# A minibinder against a bacterial HAD family hydrolase

Target hydrolase: MWQVVVPGRGTLRLEHLVLDLNGTLTLDGDLVPGVEERLAALAPHFTIHLVTADTRGRAAELATRLGVRLARVEPGHEPEQKRDLVVRLGSEQVVAVGNGANDAEMLRQAALGVAVLGGEGLAVEALQAADLLVRDVRDALDLLLQPARLVATWRR

Starting binder: DPFFGPEDEALYQFYQAVMRAYRYLKEQPNGPEAPEARRVLVETFETGPKDAARYIAFVEKEADKMPDRVEAIRLYRRLAQ

A model of the two together, with the target as the first chain:
Amino acid sequence: MWQVVVPGRGTLRLEHLVLDLNGTLTLDGDLVPGVEERLAALAPHFTIHLVTADTRGRAAELATRLGVRLARVEPGHEPEQKRDLVVRLGSEQVVAVGNGANDAEMLRQAALGVAVLGGEGLAVEALQAADLLVRDVRDALDLLLQPARLVATWRR
Amino acid sequence: DPFFGPEDEALYQFYQAVMRAYRYLKEQPNGPEAPEARRVLVETFETGPKDAARYIAFVEKEADKMPDRVEAIRLYRRLAQ
């Protein structure tokens, strides 16, 4: 269980971290350096989900390496499926992280949506749907590891 | 389940059980729960031989990137002697 009081917004109680894979955790298919140790530090507090349309087994190997739960979506209707995953997990208990247009609905749906600029760019739809913008995924994970940063930025 | 395939879930649960037991034993090899952690580690590998084979195959494929998982497999093999 992860919890923080955000003045002017109430208490944020999170159970689930939902992470888009391509363009969010990776740059040109390679895991961003420093992601693995941050996820390990977050694992005591969150059920961590890697959401992806990958069907070839590379996502399964990466999920095993990272020690995270794999959530698969089918190509062609990714935005609705990612949003539905957030609803299924309990939207009020979810922080979602993404960069793509396919992430916009899940970022809007989650209790906390974090848009990542990253090396592959950020879709304007995702930015508009999110609550916070960070420069790269490590900064998104650090908002959760250093919640004073989240409070200072998001409070009213 | 539309998101969580049974093979993916089985592998995830296998990983969680193995690594929880391994991490306890690494930090507290003579701690009060060490006998239970050893039993859980051995039983997890032995009661799920298909999942055990999948876990080992994934870990050994990229062993250099997963040293703690390699150590967990080695610990199992030592305890199962």
């Amino acid at each position: 269980m992860w919890q923080v009081v955000v003045p002017g917004r109430g208490t944020l109680r999170l159970e689930h971290l939902v992470l888009d894979l391509n363009g969010t955790l990776t740059l040109d298919g390679d895991l961003v350096p420093g992601v693995e140790e941050r996820l390990a530090a977050l694992a005591p507090h969150f059920t961590i989900h890697l959401v992806t349309a990958d069907t070839r087994g590379r996502a399964a190997e990466l999920a095993t390496r990272l020690g995270v739960r794999l959530a698969r979506v089918e190509p062609g209707h990714e935005p609705e499926q990612k949003r539905d995953l957030v609803v299924r997990l309990g939207s009020e208990q979810v922080v979602a992280v993404g960069n793509g247009a396919n992430d916009a609905e899940m970022l809007r749906q989650a209790a906390l949506g974090v848009a990542v600029l990253g090396g592959e760019g950020l879709a304007v739809e995702a930015l508009q749907a999110a609550d916070l913008l960070v420069r790269d995924v490590r900064d998104a994970l650090d908002l959760l590891l250093q919640p004073a940063r989240l409070v200072a930025t998001w409070r009213r | 389940d539309p998101f969580f395939g049974p093979e993916d879930e089985a592998l995830y649960q296998f990983y969680q059980a193995v690594m929880r037991a391994y991490r306890y034993l690494k930090e507290q090899p003579n701690g009060p729960e060490a006998p239970e952690a050893r039993r859980v580690l051995v039983e997890t590998f032995e009661t799920g031989p298909k999942d055990a084979a999948r876990y080992i195959a994934f870990v050994e494929k990229e062993a250099d990137k997963m040293p703690d998982r390699v150590e967990a497999i080695r610990l199992y093999r030592r305890l199962a002697q």

All structures and binding effects described here are computed predictions, not measurements.

## The N-terminal loop and helix 3

The first mutant, F4I, changes a binder loop residue that rests against target H49, R69, L70, A71 and L85. In predicted binding, a large advantage goes to the parent, the best design so far. The mutant has no reliable bound structure, perhaps because isoleucine cannot cover this broad patch as a ring does.

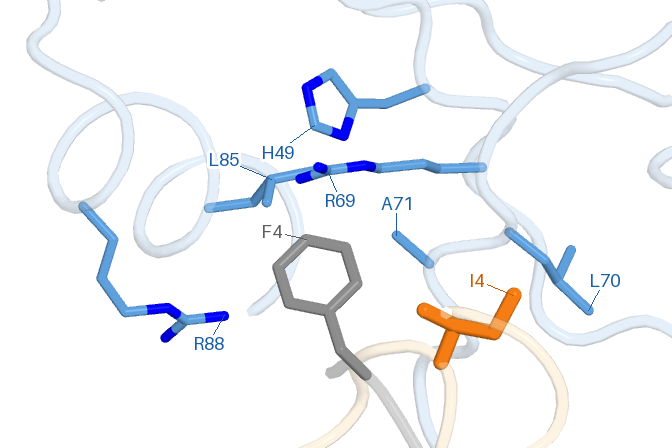
F4I, with the old side chain gray, the new one orange, and target H49, R69, L70, A71 and L85 blue. Each close-up shows one of several predicted models, with close polar atoms joined by dashes; the text follows the consensus of the predictions, so the two can differ.

F58I replaces a helix 3 ring lying against target E61 and T64. The modelled interface is better than the parent's, so this mutant becomes the parent. I58 keeps both partners and binder Y55 now meets target T64, while binder E9 loses its packing on target R69 and binder Q16 its hydrogen bond to target G67. The smaller side chain may let helix 3 settle more comfortably.

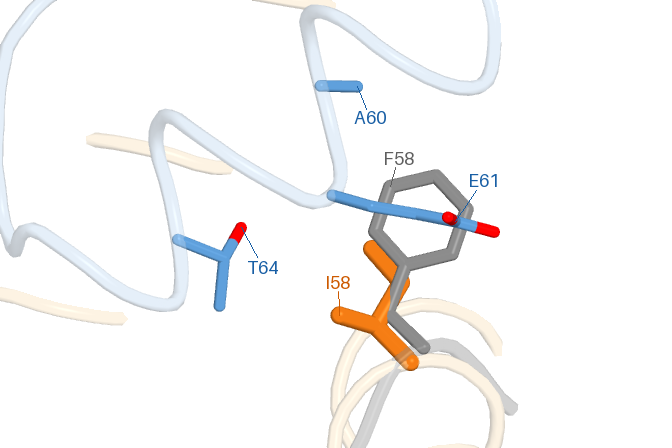
F58I beside target A60, E61 and T64.

## Around the end of a target helix

M66E puts an acid in place of a loop methionine that leans on target R65. The predicted effect on binding is strongly detrimental. No dependable complex emerges, suggesting that nonpolar contact with the arginine's stem matters more than an opposite charge.

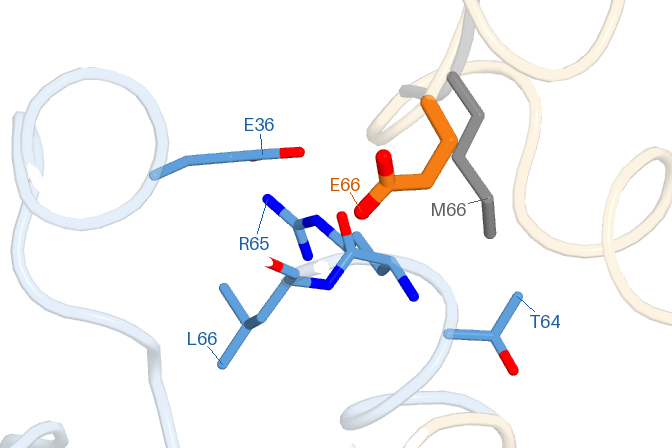
M66E overlaid on the parent's pose, near target T64, R65 and L66.

R69H changes the binder's helix 4 arginine, which hydrogen-bonds to the backbone of target T64 and R65. Expected affinity stands far below the parent's. The binder's placement becomes uncertain; histidine is probably too short to reach those carbonyls.

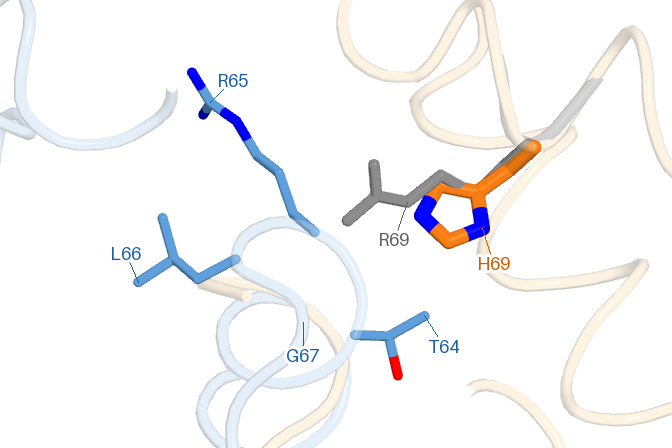
Binder R69H overlaid on the parent's pose, near target T64, R65 and G67.

Y12W+M66F+R69H alters the binder's contacts with target T64 and R65, along with a tyrosine touching target V68 and R69. The mutant is predicted to bind much more loosely than the parent. It lacks a clear pose, which R69H alone could explain, so the new aromatic residues cannot be judged.

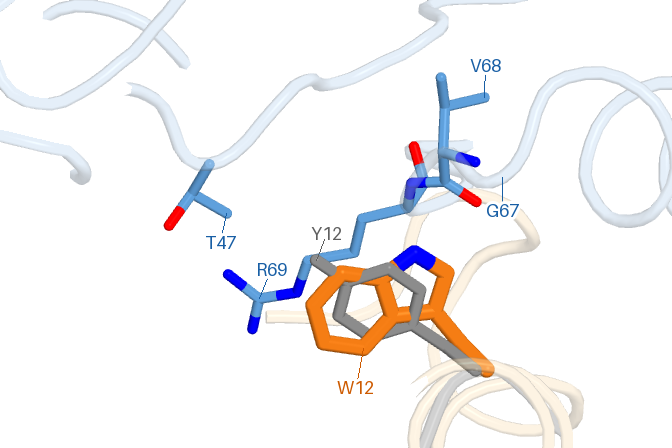
Y12W overlaid on the parent's pose, near target G67, V68 and R69.

## Charged contacts and their surroundings

E9Q neutralizes a helix 1 residue that forms a salt bridge with target R69. The computed comparison heavily favors the parent. No convincing complex remains, and since glutamine is about the size of glutamate, the lost charge is the likely cause.

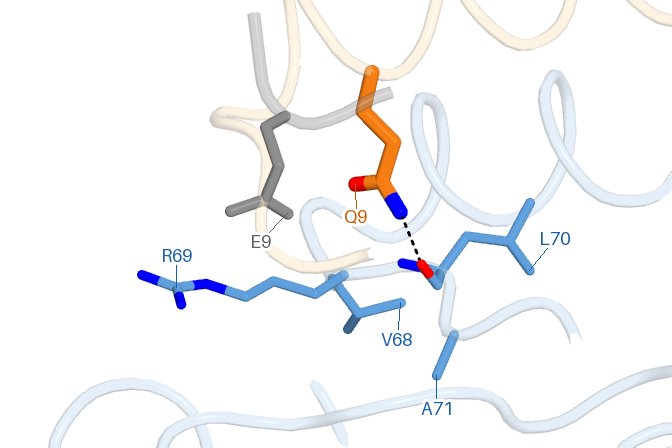
E9Q beside target V68, R69 and L70.

D8E+R54E+E62W changes an aspartate paired with target R72, an arginine grazing target A60, and a glutamate near the like charge of target E61. The modelled interface is far worse than the parent's. Without a trustworthy structure, the loss cannot be assigned to any one change.

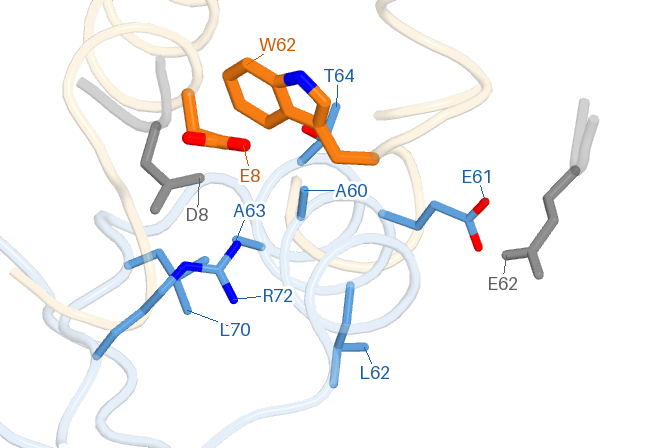
D8E and E62W overlaid on the parent's pose, with target E61, T64, L70 and R72.

T47S trims a binder helix 2 residue that has no lasting contact with the target. The predicted effect on binding is neutral, and the parent is kept. Serine also stays clear of the target, which probably explains the tie.

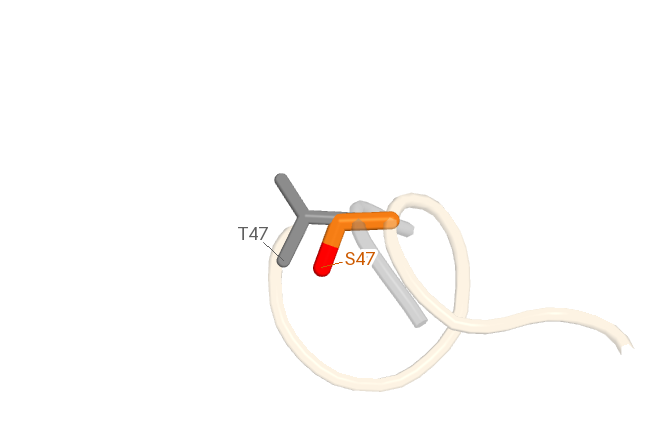
Binder T47S, with no target residue close enough to draw.

E62D shortens the binder acid near target E61. Expected affinity stands about level with the parent's, and the change is not carried forward. D62 makes no steady contact, while binder D8 gains one with target L70. Any repulsion relieved here appears to be minor.

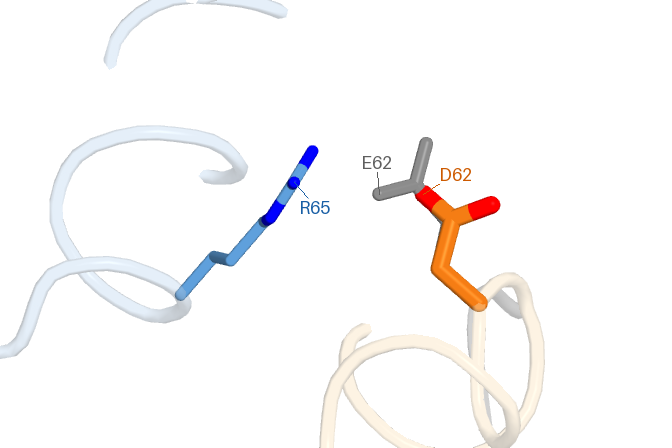
E62D beside target R65.

E9Y+L11S+K65Q changes the salt-bridge partner of target R69, a leucine brushing target A60 and T64, and a lysine against the like-charged target R65. Predicted binding is much looser than the parent's. The mutant cannot be placed reliably; as with E9Q, losing the acid may be enough.

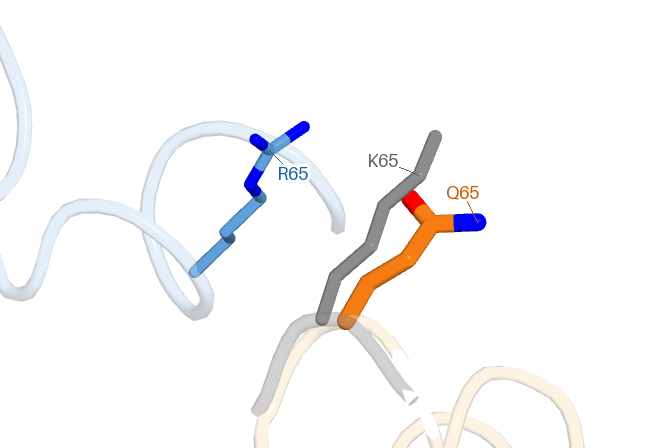
K65Q overlaid on the parent's pose, beside target R65.

D8E, now alone, lengthens the acid paired with target R72. The predicted advantage goes to the parent. Yet E8 keeps the salt bridge and touches target L70, binder E9 again packs against target R69, and binder Q16 regains its bond to the backbone of target G67. These contacts do not explain the loss.

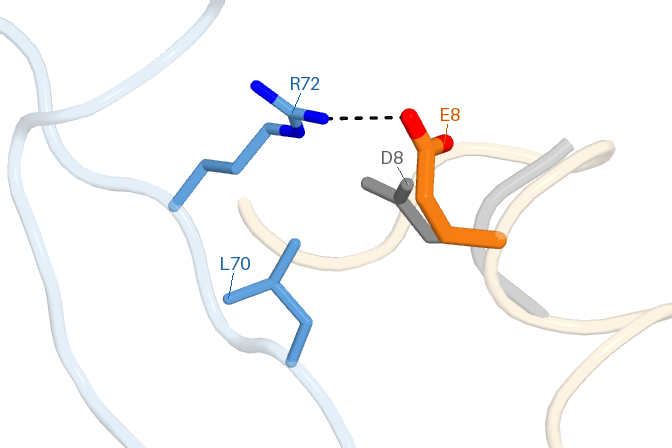
D8E beside target L70 and R72.

## The N-terminal loop along the target strand

D1L+F3H+E9D changes the acids paired with target R88 and R69, together with binder F3, whose ring lies among target V73, Q81, D84 and L85. The computed interface is far worse than the parent's. No clear binding mode survives, and any of the three changes could be responsible.

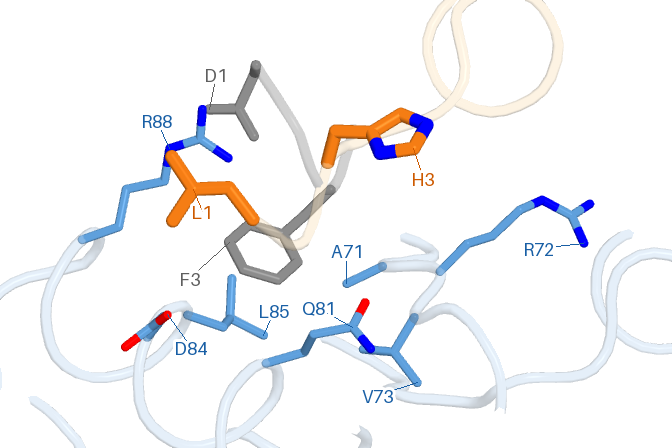
F3H and D1L among target V73, Q81, D84, L85 and R88.

F3S removes only that ring, from a residue whose backbone also hydrogen-bonds to the backbone of target R72. The predicted effect is severely detrimental. The complex is poorly defined even though serine could make the same backbone bond, so the ring's packing probably holds the loop in place.

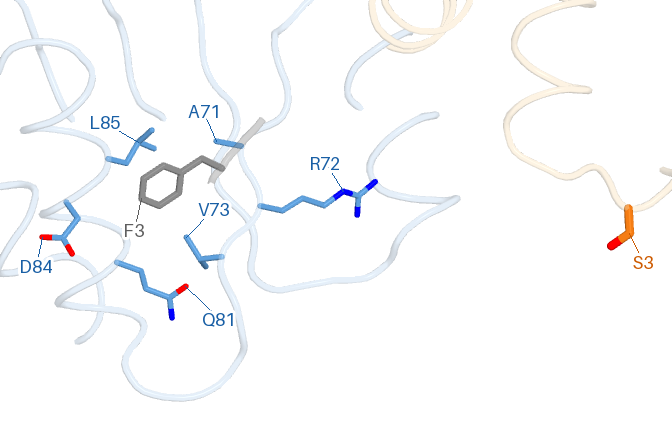
F3S overlaid on the parent's pose, near target R72, V73, Q81 and L85.

## Helix 1 and the flanking contacts

L11E puts a charge where leucine only skims target A60 and T64. Expected affinity falls far below the parent's, with no reliable pose. Such light contacts hardly account for this; leucine may support the binder's own fold, or glutamate may be costly to shield from water.

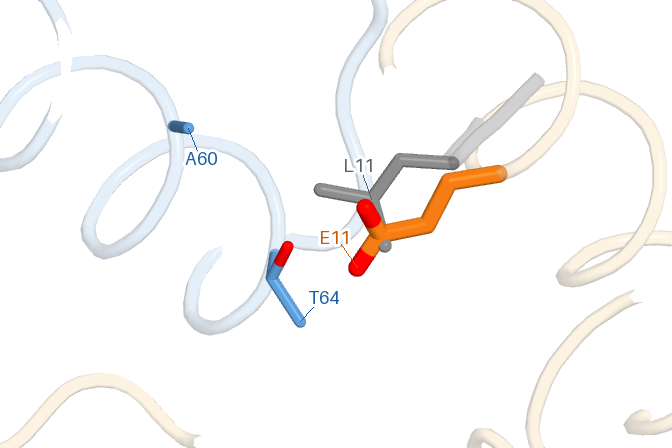
L11E overlaid on the parent's pose, near target A60 and T64.

Y15N+E27A+D51T replaces a tyrosine resting on target G67 and two residues without steady target contacts. The mutant is predicted to bind much more tightly and becomes the parent, keeping F58I. N15 hydrogen-bonds to the backbone of target T64, A27 and T51 make no lasting contact, and binder R54 now lies near the like-charged target R72. The new hydrogen bond is a plausible cause, but no mutant isolates Y15N.

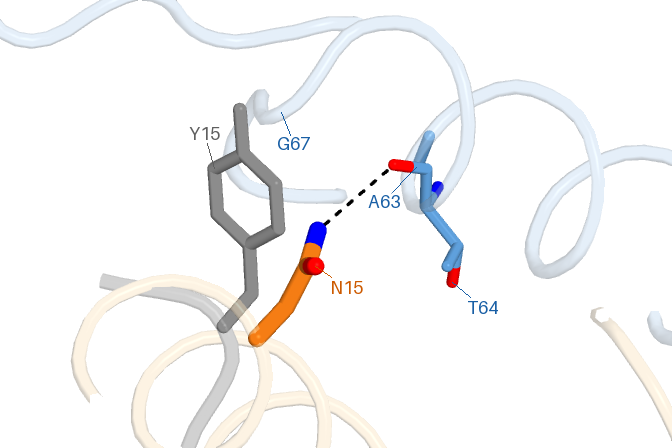
Y15N beside target A63, T64 and G67.

E9Q+Y12Q+K61R changes the acid paired with target R69, the ring on target V68 and R69, and a lysine salt-bridged to target E61. In predicted binding, the new parent wins by a wide margin. The mutant has no well-defined placement, an effect E9Q alone also has on the previous parent.

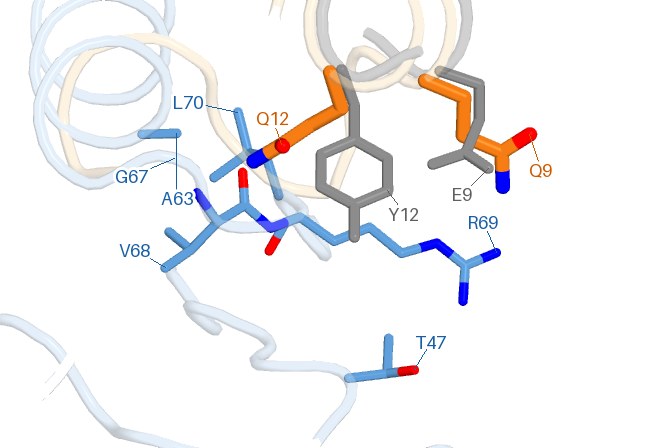
E9Q and Y12Q overlaid on the parent's pose, near target G67, V68 and R69.

N15I replaces the asparagine bonded to the backbone of target T64. The modelled interface is far worse than the parent's, and its geometry is uncertain. Isoleucine's side chain cannot donate a hydrogen bond, and its branching may fit poorly where both asparagine and tyrosine are accommodated.

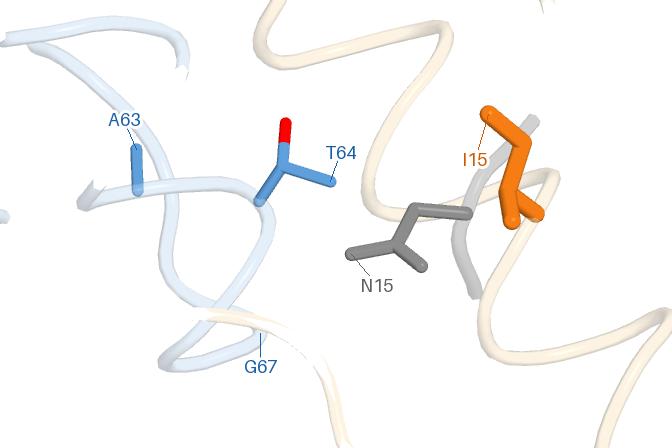
N15I overlaid on the parent's pose, near target A63, T64 and G67.

F3D+F4L+M66R changes both loop rings, which flank target L85, and the methionine on target R65. The predicted effect is strongly detrimental, leaving no credible complex. Lost packing is a likely reason, since each position is also sensitive when changed alone, but their shares cannot be separated.

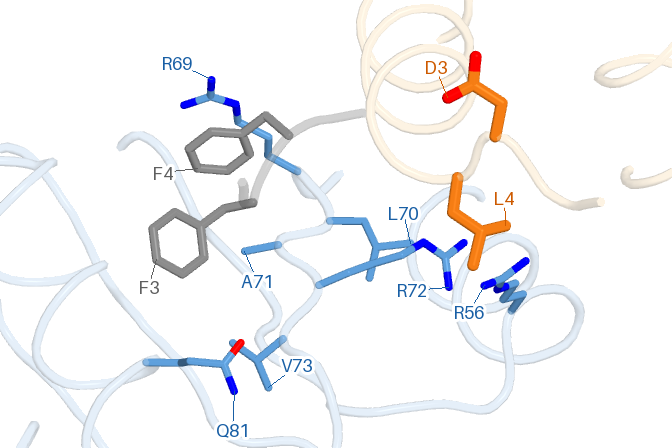
F3D and F4L overlaid on the parent's pose, near target R69, A71, R72, V73 and Q81.

## The whole interface

The best design carries Y15N+E27A+D51T+F58I. It is predicted to bind far better than the start, with a confidently modelled interface.

Final binder: DPFFGPEDEALYQFNQAVMRAYRYLKAQPNGPEAPEARRVLVETFETGPKTAARYIAIVEKEADKMPDRVEAIRLYRRLAQ

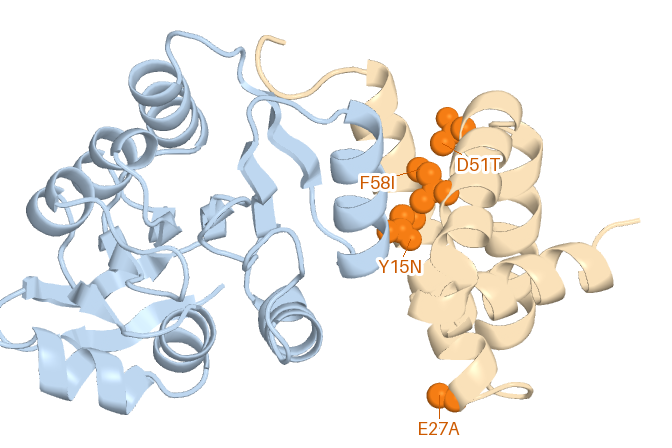
The final complex, with the target pale blue, the binder pale orange, and side chains that differ from the start as orange spheres.

The predictions favor phenylalanines at binder positions 3 and 4, covering the target's strands and the helix around its L85. Beside them, they favor aspartate at 8 and glutamate at 9, facing target R72 and R69. Binder D1, Y12 and K61 also make contacts, though none is tested alone.

Around target T64 and R65, the preferred binder has isoleucine at 58, nonpolar side chains at 11 and 66, and hydrogen-bond donors, N15 and R69, that reach the target backbone. Binder positions 47 and 62 tolerate conservative changes.

The predictions argue against removing either loop ring, neutralizing E9, lengthening D8, placing acids at 11 or 66, putting isoleucine at 15, or shortening the binder's R69 to histidine.